Redesigning a minibinder for a Mesonia ferredoxin subunit

The target is a Mesonia ferredoxin subunit of nitrite reductase or a ring-hydroxylating dioxygenase, possibly a single domain of it.

Target sequence: MMNRYFTALVSILLLIACSSDNINQNNPYLLDVNVSFTVNTSLPQYTSLNFPSDPVYVSNYGNGGIVIINTGSGYVAWDATDPNHIRNTDCTSMSINGLTLVCSCEDNTYDLFTGNFIKGDELEYTLYNYRVTEVGEGVLKVSNN

Starting binder sequence: SREAIRRRNRRIRLQPLGFLIQFLQQLQQMLANGGGLSEEEKEQVRQRIAKSQRPIRQLREIIAAQ

Predicted complex (target, then binder):
Amino acid sequence: MMNRYFTALVSILLLIACSSDNINQNNPYLLDVNVSFTVNTSLPQYTSLNFPSDPVYVSNYGNGGIVIINTGSGYVAWDATDPNHIRNTDCTSMSINGLTLVCSCEDNTYDLFTGNFIKGDELEYTLYNYRVTEVGEGVLKVSNN
Amino acid sequence: SREAIRRRNRRIRLQPLGFLIQFLQQLQQMLANGGGLSEEEKEQVRQRIAKSQRPIRQLREIIAAQ
């Protein structure tokens, strides 16, 4: 039977970890990074987001940058870091290959619509997801908070 | 379970495939109807049709590999 002090300690630890939006739950390979930025689809670098299945990579956010794609019925966004191994100088971020993300080090491959792996050995984690909301005409907010 | 995940992924992938095919058909109809489009607008439509071909093929291949 668990004693009262152990139960109280677990409860206190849960309260300290209240920023779950900033924490990649149960993923030992990703860092907690606060993300909140906007993308204007009128700008030349983002106009592909007005068409389904034409993804863009946005550097300098999240762990290894963020990939955004129009699904035809909405938008999804993923961290470009392979969620199944520790990020290193040879595998800093994955590359877009059409509708997939591919890790060059281990050939792990994820589809951009589901974030699920489609190639790799004993993979445990799917792509880290960011929320995408439209906050103005053609203006997308990408966040995990 | 692995089977439930595969069914969910297939379902999620089929929806955008249907959307892309429908989008491609609409673009092809715009060229076929022709009226009211400038030559520059027709070229933009042709470029978007060409860009749509690879995503459709790739998505079919991903679904078939399930």

All structures and binding effects here are model predictions, and experiments might show something different.

1. Threonine in place of Ser52, in the binder's second helix, scores far above the starting design. Neither side chain has a steady contact with the target. Elsewhere, binder Gln15 gains a hydrogen bond to target Ser73 and binder Gln66 settles against target Ile118, while binder Arg54 loses its hydrogen bond to target Asn97. The added methyl group may act indirectly, by adjusting how the helices sit. This design becomes the template, the running best on which new substitutions are made.

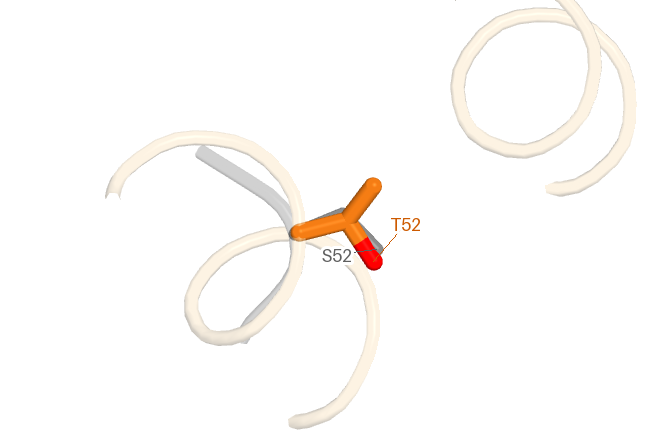
Threonine (orange) in place of binder Ser52 (gray), with no target residue near enough to be drawn in blue. Dashes in these pictures mark polar contacts in a single prediction; the text counts only contacts that most of the models share.

2. Methionine in place of Leu59, also in the second helix, is computed to be highly unfavorable. Both side chains rest on target Leu99 and Phe113. Binder Arg54 regains its bond to target Asn97, but the binder's Ile12, Gln15 and Gln66 part from the target's Phe113, Ser73 and Ile118, respectively. Compact, branched leucine may suit this hydrophobic patch better than a longer, flexible chain, and the template keeps it.

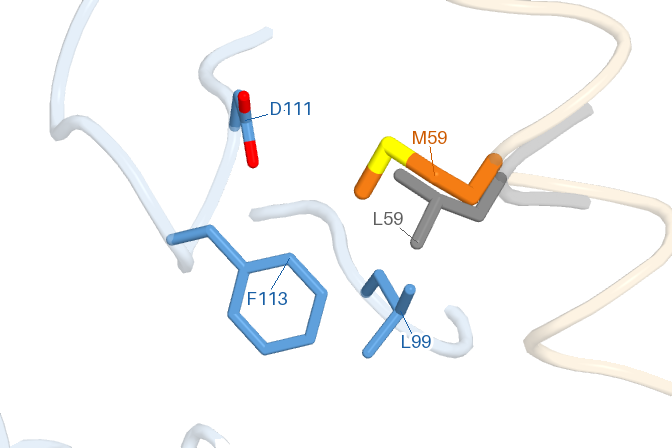
Methionine in place of binder Leu59, beside target Leu99, Asp111 and Phe113.

3. This trial puts tryptophan in place of Ser1, glutamine in place of Asn9, glutamate in place of Ala64 and valine in place of Gln66. The predicted effect is strongly negative, and none is kept. Binder positions 1 and 64 have no steady target contact before or after. In the first helix, Asn9 lies against target Thr114, whereas glutamine only grazes target Thr114 and Asn116. At the binder's tip, valine gives up target Ile118. Binder Arg13 gains a hydrogen bond to target Thr114, but binder Ile12 and Gln15 lose target Phe113 and Ser73. The blame cannot be divided from this trial alone.

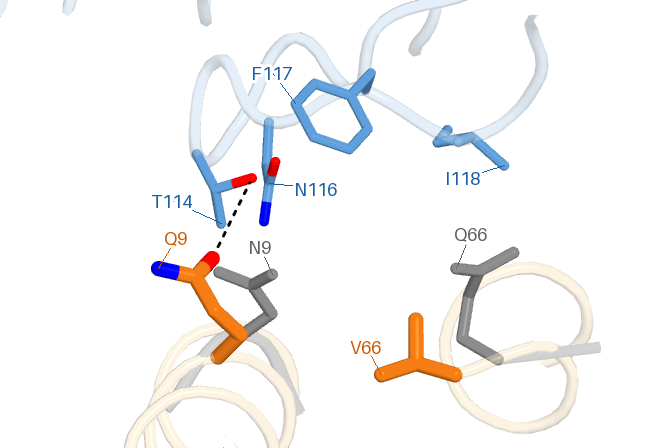
Glutamine in place of binder Asn9 and valine in place of Gln66, with target Thr114, Asn116, Phe117 and Ile118.

4. With serine in place of Asn9, asparagine in place of Arg13, aspartate in place of Phe19 and glutamine in place of Ile62, the binder is much less likely to bind, by the model. It cannot be placed reliably on the target, so the template stands. There, Asn9 touches target Thr114, Arg13 forms a salt bridge with target Asp111, Phe19 covers target Gly72 and Ser73, and Ile62 meets target Ile118. Removing a charge pair and hydrophobic surface together plausibly leaves too little to hold the complex.

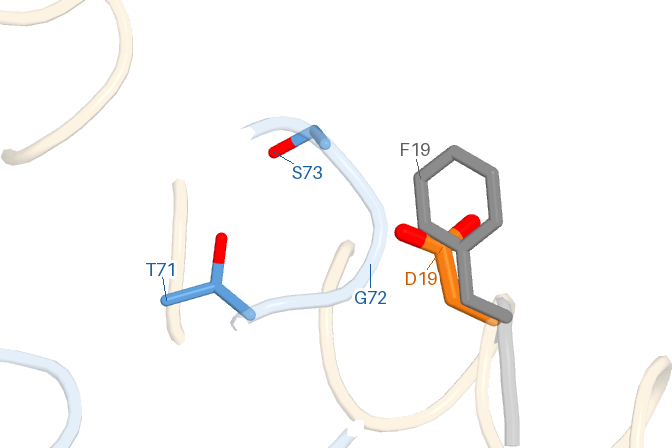
Aspartate in place of binder Phe19, near target Thr71, Gly72 and Ser73.

5. Histidine in place of Ile5, early in the first helix, scores far below the template. Isoleucine only brushes target Asn116, while histidine lies against it and forms a hydrogen bond. At the other end of the chain, binder Gln66 loses target Ile118. These changes do not clearly explain so large a drop, but they show that a new hydrogen bond need not improve a design. Ile5 stays.

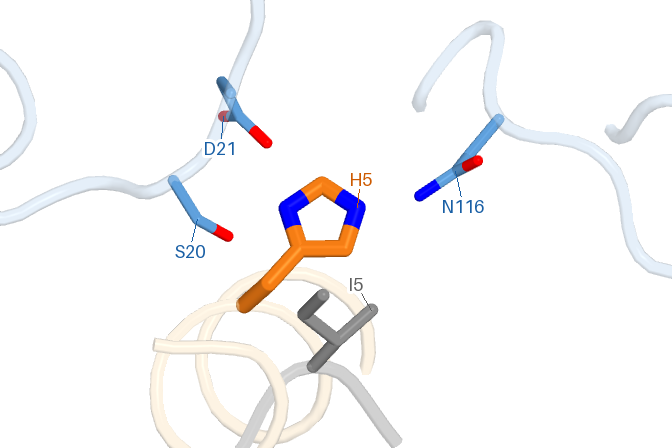
Histidine in place of binder Ile5, with target Ser20, Asp21 and Asn116.

6. Tyrosine in place of Pro16, lysine in place of Leu20, serine in place of Pro55 and histidine in place of Gln58 are together computed to be very unfavorable. No trustworthy complex emerges, and the set is dropped. In the template's first helix, Pro16 touches target Thr71 and Phe113, and Leu20 touches target Pro52 and Ser53. In its second, Pro55 meets target Ser53 and Leu99, and Gln58 hydrogen bonds to the backbone of target Asn97 and Leu99. Changing size and polarity on both helices probably disrupts this fit, though no single cause is isolated.

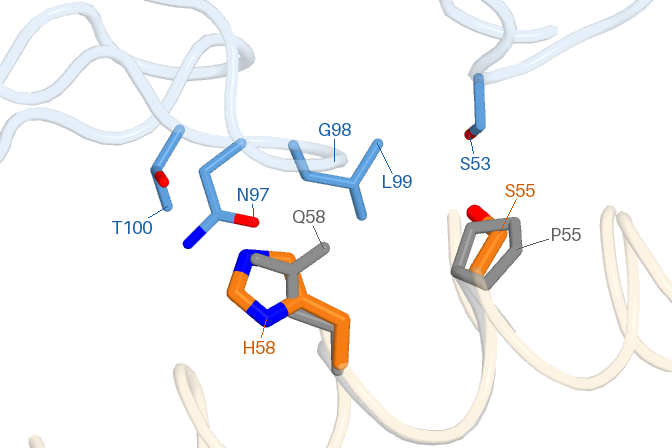
Histidine in place of binder Gln58 and serine in place of Pro55, overlaid on the template's pose beside target Ser53, Asn97, Gly98, Leu99 and Thr100.

7. For leucine in place of Pro16, the predicted effect is large and negative. Leucine still reaches target Phe113 but no longer target Thr71. Its neighbors on the binder suffer too: Ile12 leaves target Phe113, Arg13 stops leaning on target Thr114, and Gln15 loses its bond to target Ser73. Leucine may project too far for this spot and nudge the first helix out of position. The template is unchanged.

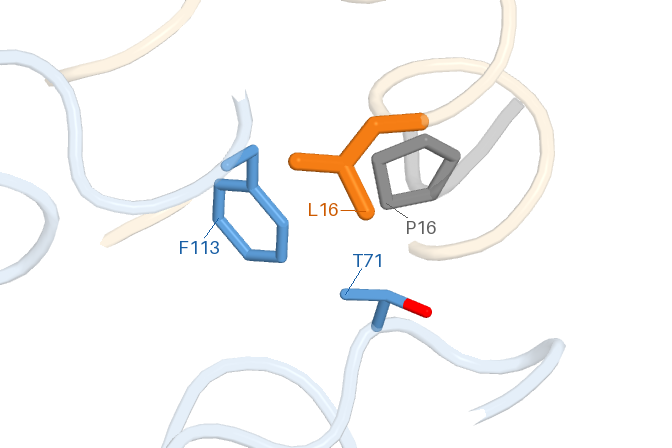
Leucine in place of binder Pro16, next to target Thr71 and Phe113.

8. A design with phenylalanine in place of Leu20, methionine in place of Arg48, arginine in place of Gln58 and leucine in place of Ile62 scores far below the template and is set aside. Its position on the target is too uncertain to read contacts from. In the template's second helix, Arg48 lies along target Phe51 and forms a salt bridge with target Asp54, which uncharged methionine cannot do. That loss may contribute, as may the extra bulk at binder positions 20 and 58 or the new shape at 62.

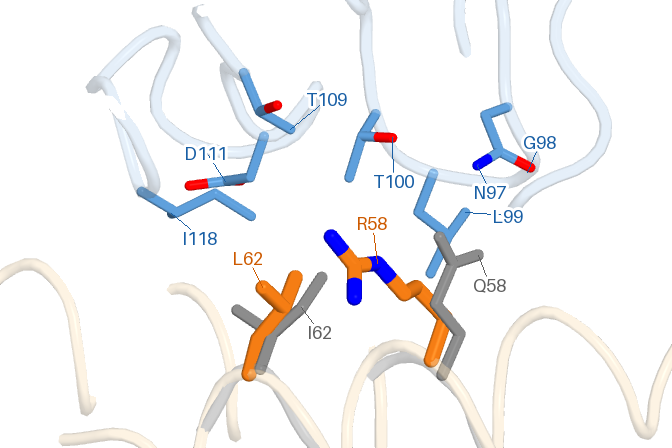
Arginine in place of binder Gln58 and leucine in place of Ile62, overlaid on the template's pose near target residues including Asn97, Leu99, Asp111 and Ile118.

9. Leucine in place of Ile62, now alone, makes the design much less likely to bind, by the model. Isoleucine sits against target Ile118, whereas the leucine variant has no dependable bound arrangement. The side chains are equal in size and similarly hydrophobic, so the position of the branch seems to matter. This substitution could by itself account for the previous outcome, and the template retains Ile62.

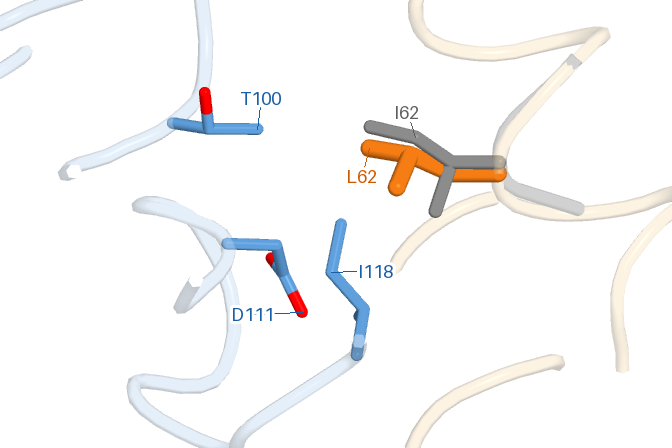
Leucine in place of binder Ile62, overlaid on the template's pose with target Thr100, Asp111 and Ile118.

10. Histidine in place of Arg13, in the first helix, is computed to be strongly unfavorable. Arginine pairs with Asp111 on a target strand and leans on target Thr114; with histidine, the model cannot settle on a complex. Histidine is shorter and mostly uncharged at neutral pH, which suggests that this site needs arginine's reach, its positive charge or both. Arg13 remains.

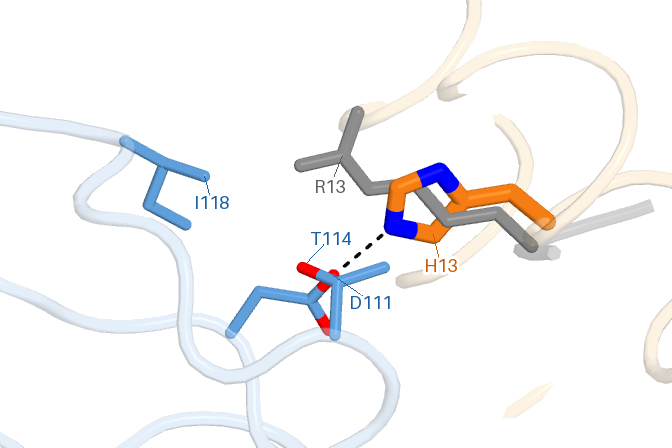
Histidine in place of binder Arg13, with target Asp111, Thr114 and Ile118.

11. Leucine in place of Asn9, methionine in place of Ile12, valine in place of Phe19 and alanine in place of Arg48 have a sharply negative predicted effect. The binder's placement becomes unreliable, and none is carried forward. Alanine cannot reproduce arginine's salt bridge to target Asp54, and the other substitutions reshape the face that meets target Gly72, Ser73, Phe113 and Thr114. Any of them could contribute.

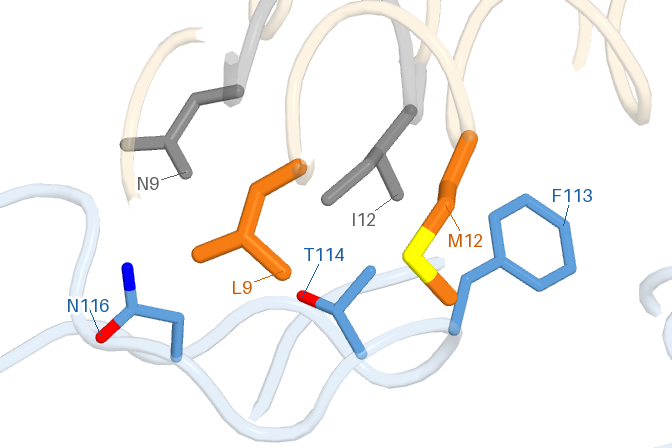
Leucine in place of binder Asn9 and methionine in place of Ile12, by target Phe113, Thr114 and Asn116.

12. This trial combines valine in place of Pro16, valine in place of Arg48, leucine in place of Pro55 and phenylalanine in place of Gln66. It scores far below the template, which stays as it is. On the binder, Val16 keeps target Phe113 but not Thr71, Leu55 adds target Gly98 to proline's partners, and Phe66 still touches target Ile118. Val48 loses target Phe51 and Asp54, although binder Lys51 takes over the salt bridge. Binder Arg13 also slips off target Thr114. A replacement charge pair evidently does not rescue this combination.

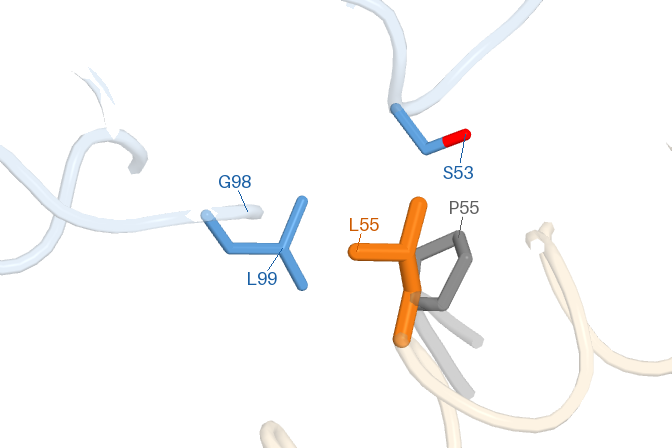
Leucine in place of binder Pro55, beside target Ser53, Gly98 and Leu99.

13. With valine in place of Gln66 as the only substitution, the binder is far less likely to bind, by the model. Glutamine rests against target Ile118, which the shorter valine scarcely reaches. Length may count for more than hydrophobicity at the end of the chain, and this substitution could explain much of trial 3. The template keeps Gln66.

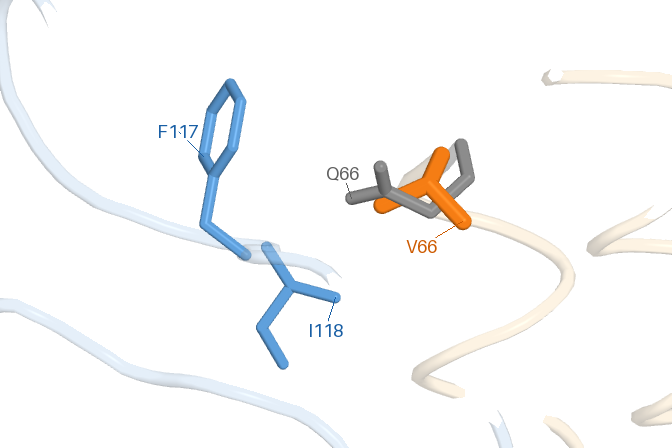
Valine in place of binder Gln66, near target Phe117 and Ile118.

14. Methionine in place of Leu20, in the first helix, is computed to be favorable. It touches target Pro52 and Ser53 just as leucine does, while binder Gln15 loses its hydrogen bond to target Ser73. The contacts do not explain the gain, though a flexible, unbranched side chain may adapt better to this target loop. The new template carries Met20 along with Thr52.

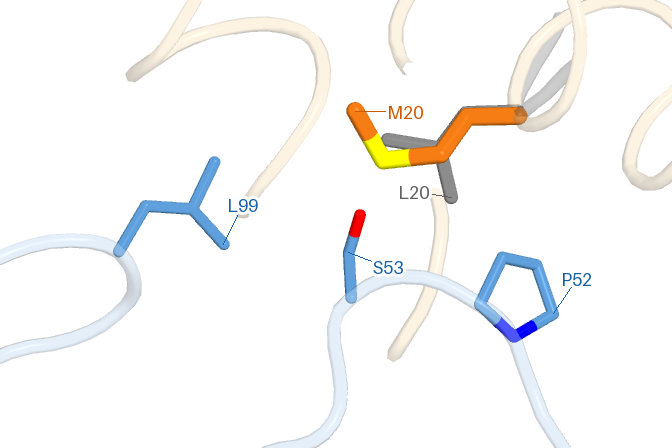
Methionine in place of binder Leu20, with target Pro52, Ser53 and Leu99.

15. Valine in place of Pro16 scores about level with the template. It holds on to target Phe113 but not Thr71, while binder Met20 loses target Pro52 and binder Leu59 loses target Leu99. Valine is closer to proline in size than leucine is, which may be why it is tolerated, although the template has also changed since trial 7. The substitution is not adopted in this trial.

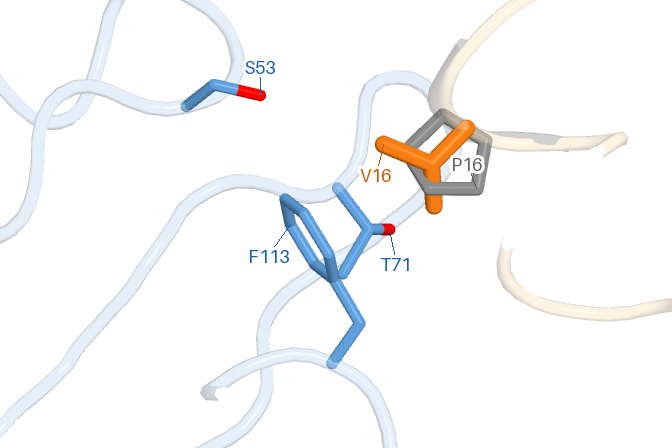
Valine in place of binder Pro16, with target Ser53, Thr71 and Phe113.

16. Arginine in place of Gln15, valine in place of Pro16, asparagine in place of Phe19 and isoleucine in place of Met20, all in the first helix, have a positive predicted effect. Where phenylalanine simply lies over target Gly72 and Ser73, asparagine still touches Gly72 and hydrogen bonds to Ser73 and the backbone of target Thr71. A small amide plausibly suits this polar loop, but its share of the gain is not isolated. Binder position 15 has no steady contact either way, Val16 keeps only target Phe113, and Ile20 keeps only target Ser53. Binder Gln66 gains a hydrogen bond to the backbone of target Ile118, and binder Leu59 leaves target Leu99. All four substitutions enter the template.

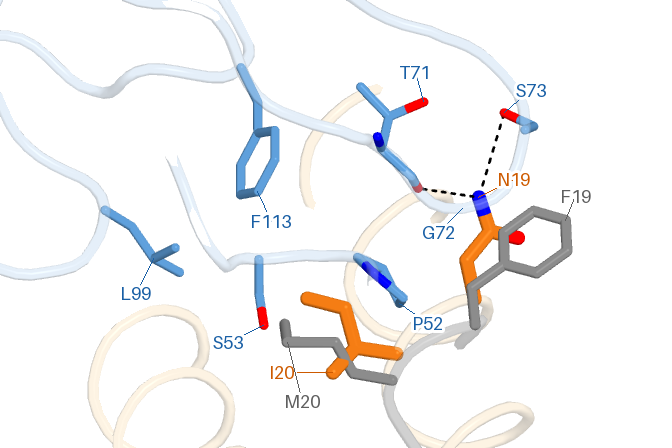
Asparagine in place of binder Phe19 and isoleucine in place of Met20, among target residues including Pro52, Ser53, Thr71, Gly72 and Ser73.

17. Serine in place of Ile12, in the first helix, is computed to be very unfavorable. Isoleucine nestles against target Phe113 and Thr114, which small, polar serine only skims. Binder Asn19 also loses its bond to target Ser73, and binder Gln66 lets go of target Ile118 altogether. Hydrophobic bulk here appears to steady the wider interface, and Ile12 is retained.

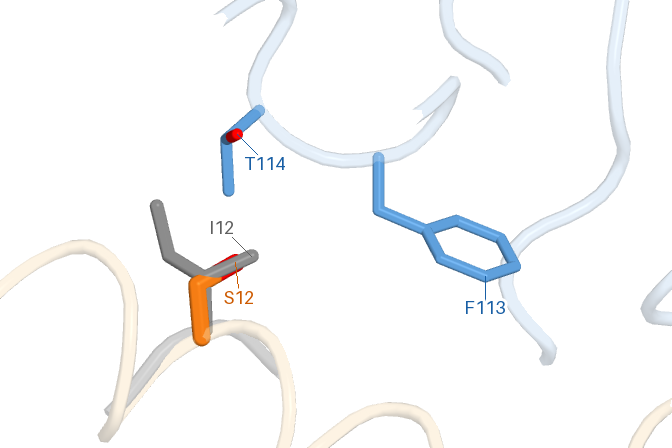
Serine in place of binder Ile12, next to target Phe113 and Thr114.

18. With arginine in place of Ile5, the design is about as likely to bind as the template, by the model. Either side chain makes only glancing contact with target Asn116. This peripheral position accepts a long, charged residue, so the result for histidine in trial 5 is unlikely to reflect size or polarity alone. The template does not change.

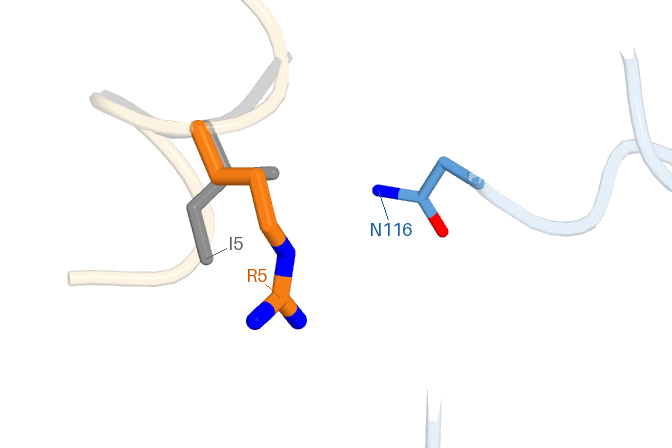
Arginine in place of binder Ile5, near target Asn116.

19. For leucine in place of Ala65, at the end of the second helix, the predicted effect is roughly neutral. Neither residue engages the target steadily, so the added hydrophobic surface presumably has nothing there to cover. Ala65 stays.

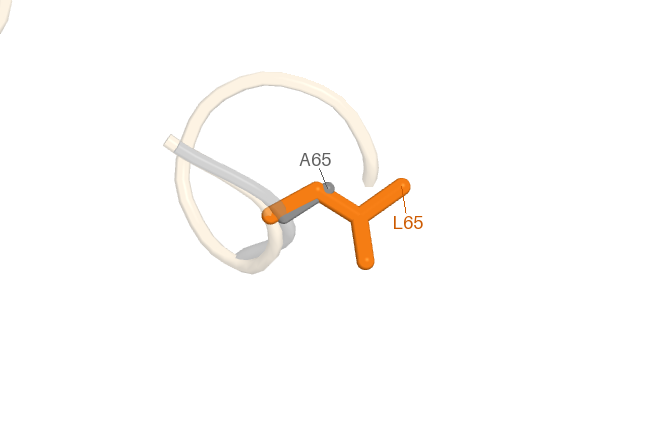
Leucine in place of binder Ala65, with no target residue close enough to show.

The best design overall comes from trial 16. It scores far above the starting binder, and its interface is predicted with confidence. It differs from the start by arginine in place of Gln15, valine in place of Pro16, asparagine in place of Phe19, isoleucine in place of Leu20 and threonine in place of Ser52.

Final binder sequence: SREAIRRRNRRIRLRVLGNIIQFLQQLQQMLANGGGLSEEEKEQVRQRIAKTQRPIRQLREIIAAQ

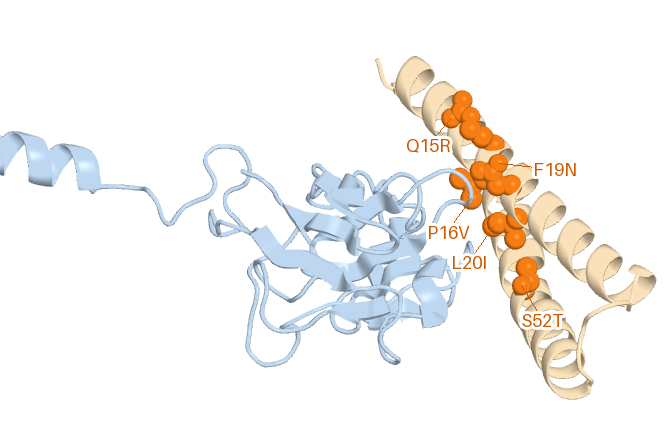
The whole final complex, with the target in pale blue, the binder in pale orange and the side chains that differ from the start as orange spheres.

Against this target, the predictions favor closely fitted hydrophobic side chains: binder Ile12, Leu59 and a compact proline or valine at 16 around target Phe113, and binder Ile62 against target Ile118. They favor arginine at binder position 13 to pair with target Asp111, and glutamine at 66 to reach target Ile118. The modelled interface also uses binder Arg48 at target Phe51 and Asp54, and binder Pro55 and Gln58 around target Leu99, though these are only ever changed in groups. Binder Phe23, on target Phe51 and Pro52, is untested.

The predicted gains come with threonine at binder position 52, which has no steady target contact, with methionine at 20, and with a combination that puts isoleucine at 20 and a hydrogen-bonding asparagine at 19, facing the target loop from Thr71 to Ser73. The predictions argue against serine at binder position 12, histidine at 5 or 13, leucine at 16 and valine at 66. They also warn against assuming that similar side chains are interchangeable, since methionine at 59 and leucine at 62 are each computed to be highly unfavorable.